# Binding a CheX-like domain with a helix and a strand

The starting design is a 66-residue minibinder that lays its first helix across a CheX-like chemotaxis phosphatase domain from Bacillota and pairs its strand with one of the target's.

Target: MRAETVSPFIDEMVKVFQEELAITCQKKSVSLQNVPVTWHEVNVLIDIRGAAEAAVIYSMEEDTACALAGAFHKDKSFQGYCYEVEDSVKELFNIVSGQALKILENKGLACTLPGPPSVIMGRLHAVPVVSRPLLAVILDTTVGLVRVSVSMVDKAG

Starting design: SEETEEILKILEEAADEMKELLKEQFGASDEQAQIFVDRAKKFIRKNATPNFEFTITAEAIEEVVN

Predicted structure:
Amino acid sequence: MRAETVSPFIDEMVKVFQEELAITCQKKSVSLQNVPVTWHEVNVLIDIRGAAEAAVIYSMEEDTACALAGAFHKDKSFQGYCYEVEDSVKELFNIVSGQALKILENKGLACTLPGPPSVIMGRLHAVPVVSRPLLAVILDTTVGLVRVSVSMVDKAG
Amino acid sequence: SEETEEILKILEEAADEMKELLKEQFGASDEQAQIFVDRAKKFIRKNATPNFEFTITAEAIEEVVN
């Protein structure tokens, strides 16, 4: 059941990265994570409500975020993390998550994104609004590691 | 302790969910995935802490022979 919820986010991220950004992803590892903390410097948090309820955290280093933002803007070069990079990764992962929700809906799990993504900066910060445990998939992309963590809470309502 | 046992049960249930993720995302066979779920449950029972993390790499999955 929870794996059903996690896989669409992985599959759609890989698809968007390849098709829209020309960034290749390989699945490096899977982790069972007991504490909801930020794993890298840049963390995009997306809340999901409806038939399946979850939180999704996309974690990456600043250099990876800059490269993703650059690819998102057709190979723009960013010299460091800034507002434009932050806005770009928020938009990118909002697109990924929206596509994942369409897959969930086709499987009979109608869900929504109740608000815009949040960005949390800094490693190992507690994210108390996210229920534990999480399943995480670590992807080795051509621009760096991206960790996708999904809460294991399986409650509607 | 009772708190520790409750945490172990929650984590063991999540390890069962990890089985399907190993099959869907890493192409593990049912037998391969079960080996890692069993390892995770054993590790959880010996090492569960508030900061617990258990990781299975793609390399480890490829090395398991049915």

Binder Met18, Leu21, Leu22 and Phe26 cover a hydrophobic patch that includes target Val6, Val30, Leu135 and Val137. Binder Phe52, Phe54, Ile56 and Ala58 form backbone hydrogen bonds with target Asn34, Leu32, Val30 and Lys28, respectively. All structures and binding outcomes here are computed predictions, with no experimental measurement behind them.

## The first helix and the paired strand

Trial 1, I10E, leaves predicted binding about the same as in the working design, the best so far. Ile10 in the binder's first helix packs against target Pro133, while glutamate only grazes Pro133 and Arg132. That packing appears dispensable.

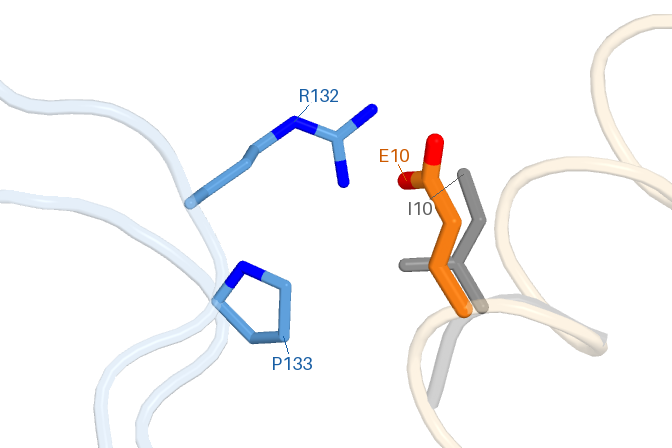
I10E beside target Arg132 and Pro133, with the old side chain gray, the new one orange and target residues blue. Throughout, dashed lines are the polar contacts of just the one model drawn; the text counts only contacts that most of the models share.

Trial 2 combines I7L, E20K and F54M and is predicted to diminish binding. In the binder's helix, position 7 stays peripheral and Lys20 gains a salt bridge to target Glu4, while Met54 keeps the strand pairing. Binder Leu11 and Met18 lose packing on target Asn34 and Val30, which may outweigh the gain, but no single replacement can be blamed.

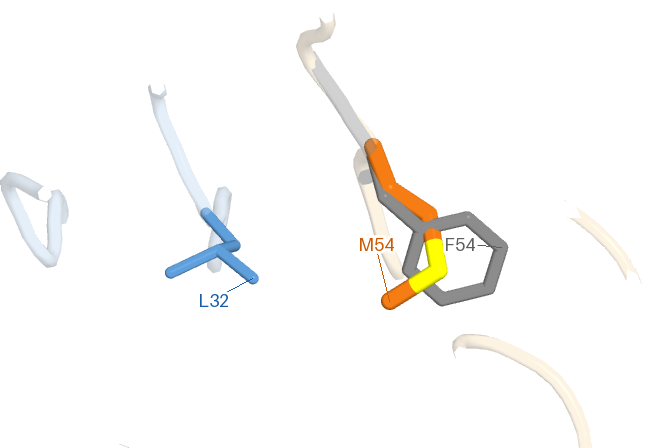
F54M beside target Leu32.

F54W alone, in trial 3, is also predicted to diminish binding. The larger ring preserves the backbone bond to target Leu32, so the contacts leave the loss unexplained.

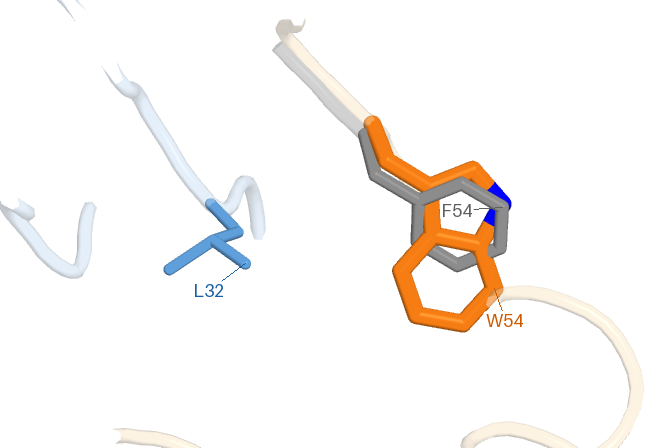
F54W beside target Leu32.

With A58S, trial 4 brings no appreciable change in predicted binding. Just past the binder's strand, serine keeps alanine's backbone pairing with target Lys28 and adds a hydrogen bond to that backbone, without evident benefit.

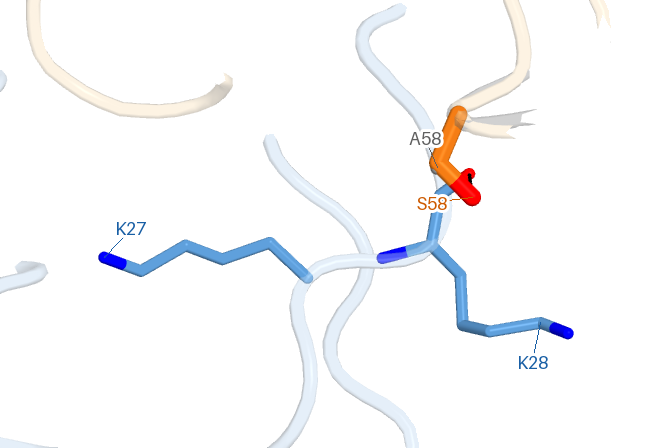
A58S beside target Lys27 and Lys28.

Trial 5 pairs I56V with A58S and is predicted to boost binding, so both enter the working design. The backbone bonds to target Val30 and Lys28 persist. Since A58S alone made little difference, the smaller, strand-favoring valine probably matters, by itself or with serine, though the contacts do not show how.

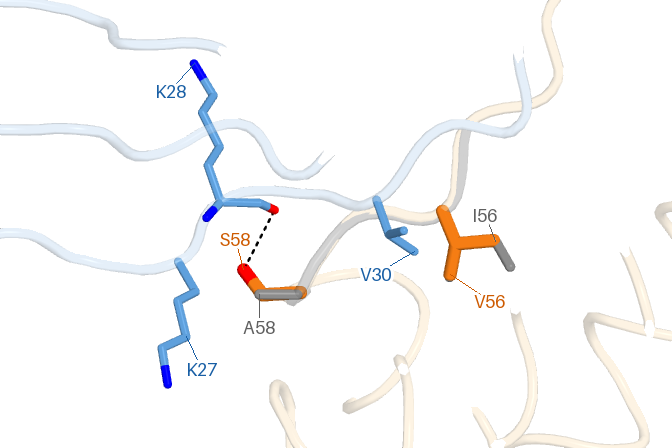
I56V and A58S beside target Lys27, Lys28 and Val30.

## The loop before the strand

P50K, in trial 6, is predicted to boost binding and is kept. Lysine retains proline's backbone bond to target Asn34, but its surroundings shift. Binder Ala48 takes over from Thr49 in bonding to Asn34, Ile44 replaces Phe52 against target Leu32, and Asn51 reaches target Val35. Removing proline's rigid ring may let the loop settle more favorably.

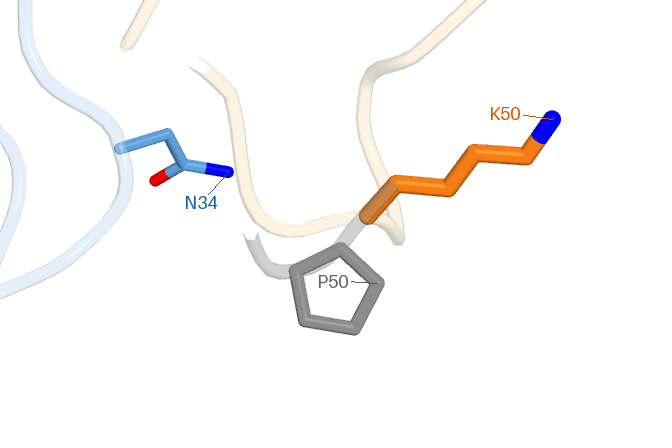
P50K beside target Asn34.

## The helix face and the middle of the strand

Trial 7 applies I10E to this working design, and predicted binding again holds steady. Position 10 loses its packing on target Pro133, which binder Ala14 now touches, perhaps compensating.

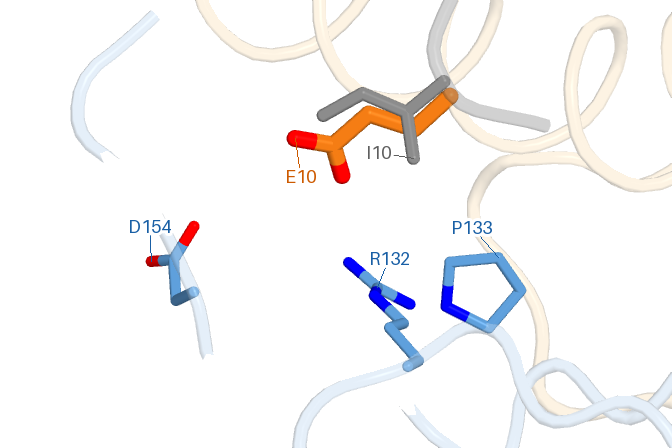
I10E beside target Arg132, Pro133 and Asp154.

In trial 8, E24Q has little effect on predicted binding. Both side chains hydrogen-bond from the binder's helix to target Ser7, so this contact seems not to require a charge.

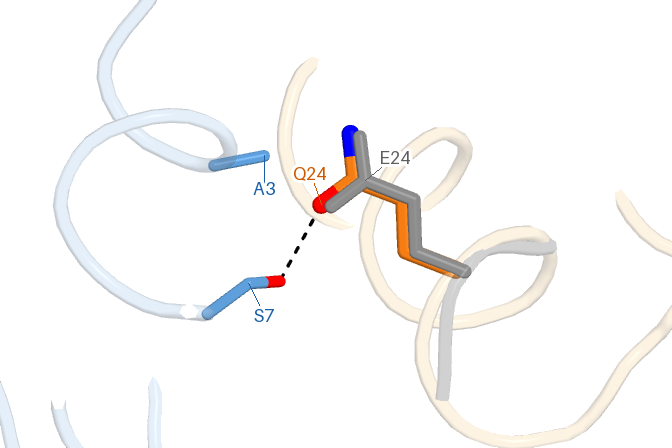
E24Q beside target Ala3 and Ser7.

Predicted binding also stays level with M18L in trial 9. Leucine, similarly sized and hydrophobic, covers target Val30 and Leu135 as methionine does.

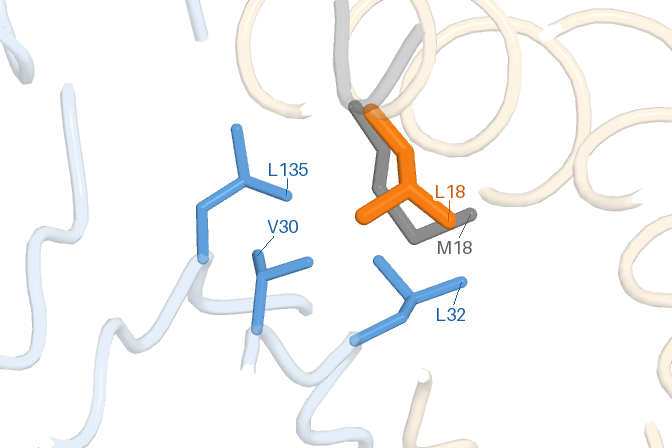
M18L beside target Val30, Leu32 and Leu135.

Trial 10, F54R with T57Y, is predicted to diminish binding sharply. In the working design, these strand positions pair with target Leu32 and pack on target Ser29, but the variant cannot be placed reliably. A charge near Leu32 or a bulky ring near Ser29 could be responsible.

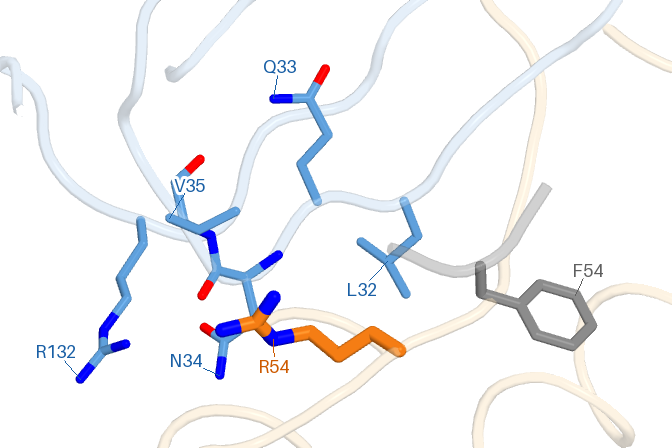
F54R, overlaid on the earlier design's pose, beside target Leu32, Gln33, Asn34, Val35 and Arg132.

Together, I10E, M18L and E20Q are predicted to diminish binding in trial 11. Binder Gln20 still packs on target Ala3, but Glu10 has no lasting contact, Leu18 misses target Leu135, and Ala48 loses its bond to target Asn34. The first two replacements were tolerated singly, so either E20Q or the combination seems costly.

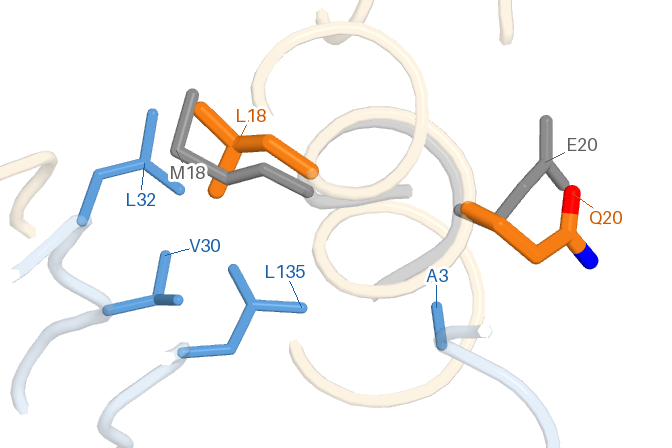
M18L and E20Q beside target Ala3, Val30, Leu32 and Leu135.

Trial 12 introduces L21F, E24L and F26I, with predicted binding essentially unchanged. Binder Phe21 spreads beyond target Val6 and Leu135 to Ala3, Ile10, Val30 and Val137. Meanwhile, binder Leu24 cannot hydrogen-bond to target Ser7, and Ile26 gives up target Lys27 and Lys28. Gains and losses may cancel.

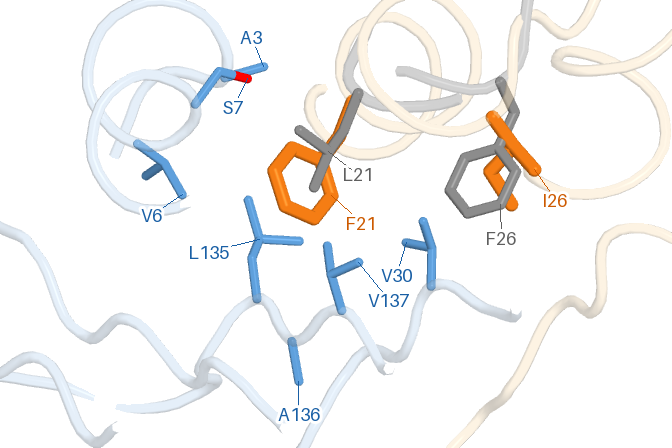
L21F and F26I beside target Ala3, Val6, Ser7, Val30, Leu135 and Val137.

Q25E, in trial 13, makes little difference to predicted binding. Late in the binder's helix, Gln25 hydrogen-bonds to target Ser7, Asp11 and Lys27. Glutamate keeps the Ser7 bond and forms a salt bridge with Lys27, but repulsion from Asp11 plausibly offsets it.

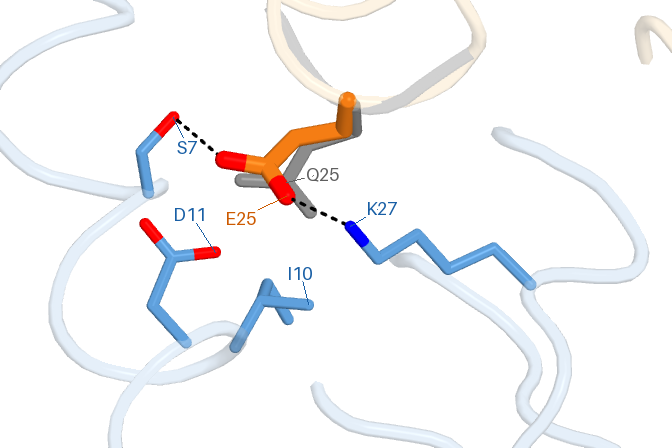
Q25E beside target Ser7, Ile10, Asp11 and Lys27.

In trial 14, L21H with K50Q is predicted to diminish binding greatly. Binder Leu21 rests on target Val6 and Leu135, and Lys50 bonds to target Asn34, whereas the variant has no dependable binding geometry. Polar histidine may suit the hydrophobic patch poorly, although K50Q could contribute.

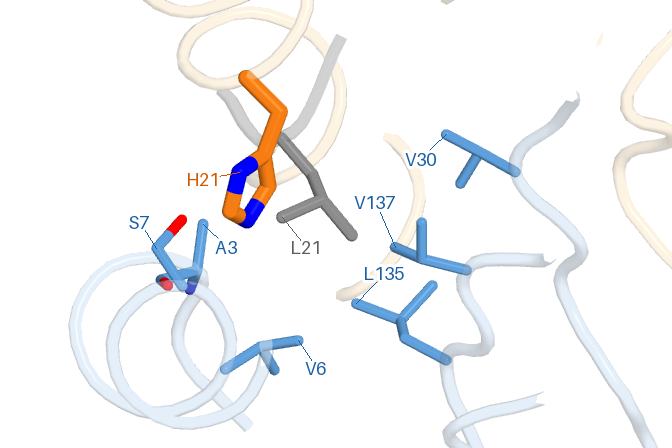
L21H, overlaid on the earlier design's pose, beside target Ala3, Val6, Val30, Leu135 and Val137.

Trial 15 makes F54T, which is predicted to diminish binding severely. Threonine keeps the backbone bond to target Leu32 and even packs on it, yet binder Met18, Ile44 and Ala48 lose contacts with target Leu135, Leu32 and Asn34, respectively. The large phenylalanine may support the binder's shape around the strand.

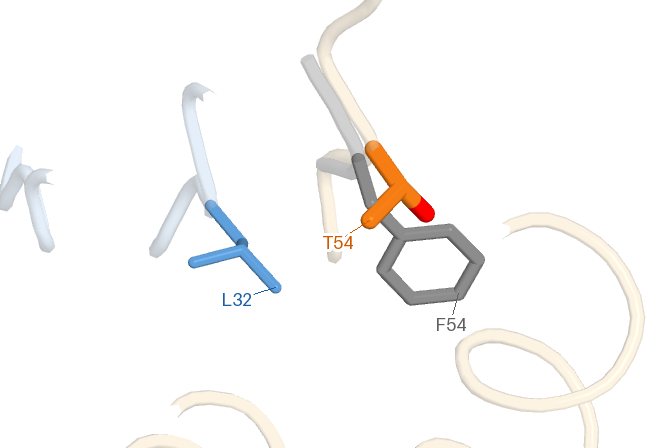
F54T beside target Leu32.

## The hydrophobic patch and its polar rim

The combination of E17D, L21I and A40L in trial 16 is predicted to boost binding and becomes the working design. Binder Asp17 trades glutamate's bond to the backbone of target Ala3 for a salt bridge with target Arg2. Binder Ile21 adds target Ala3 and Val30 to its packing. From the binder's second helix, Leu40 reaches target Leu32, which alanine did not, as Ile44 leaves it and Met18 joins. Both charge pairing and fuller hydrophobic cover could help, but their shares are unknown.

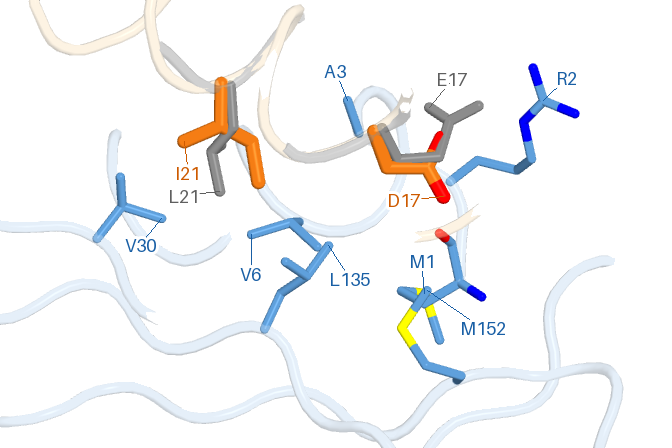
E17D and L21I beside target Arg2, Ala3, Val6, Val30 and Leu135.

Trial 17, with I10E, M18L and Q25H, is predicted to diminish binding. Binder Glu10 leaves target Pro133, Leu18 loses target Ser31 and Leu135, and His25 lacks glutamine's bond to target Asp11. The binder's loop also sheds bonds to target Asn34 and Arg132, so several small losses may add up.

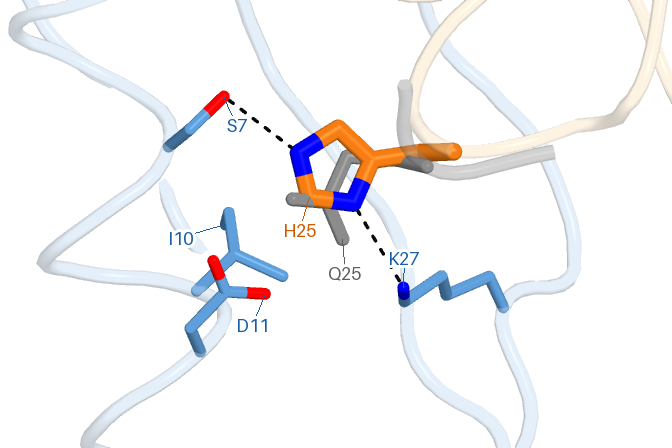
Q25H beside target Ser7, Ile10, Asp11 and Lys27.

Under Q25H and F54W, in trial 18, predicted binding is about the same. Binder His25 bonds to target Ser7 and Lys27 but not Asp11, and Trp54 keeps the pairing with target Leu32. Histidine alone is thus unlikely to explain the previous loss, and tryptophan's cost seems to depend on the surrounding sequence.

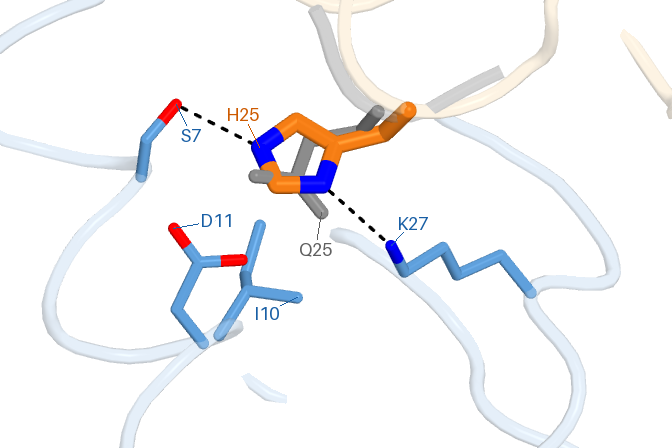
Q25H beside target Ser7, Ile10, Asp11 and Lys27.

## The whole interface

The best design overall comes from trial 16. It carries E17D, L21I, A40L, P50K, I56V and A58S, has a confidently modelled interface, and is predicted to bind far better than the start.

Final design: SEETEEILKILEEAADDMKEILKEQFGASDEQAQIFVDRLKKFIRKNATKNFEFTVTSEAIEEVVN

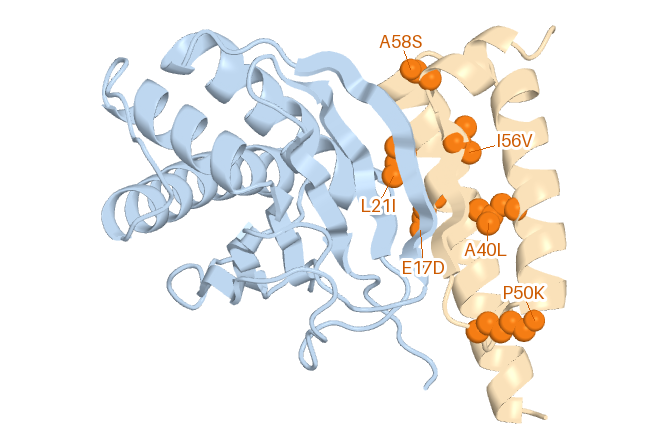
The final complex, with the target pale blue, the binder pale orange and side chains that differ from the start as orange spheres.

The predictions favor a binder strand paired along target Lys28 to Asn34, with phenylalanine at binder position 54, valine at 56 alongside serine at 58, and lysine rather than proline at loop position 50. They also favor hydrophobic side chains at binder positions 18, 21, 26 and 40, covering target Val6, Val30, Leu32, Leu135 and Val137. At the rim, the best design sets Asp17 against target Arg2 and hydrogen-bonding side chains at 24 and 25 against target Ser7, Asp11 and Lys27.

The predictions argue against a small polar residue at binder position 54 and, less directly, against arginine there or histidine at 21. They also discourage combining I10E with M18L: each is tolerated alone, but both variants carrying the pair lose the contact between binder position 18 and target Leu135 and are predicted to bind more weakly.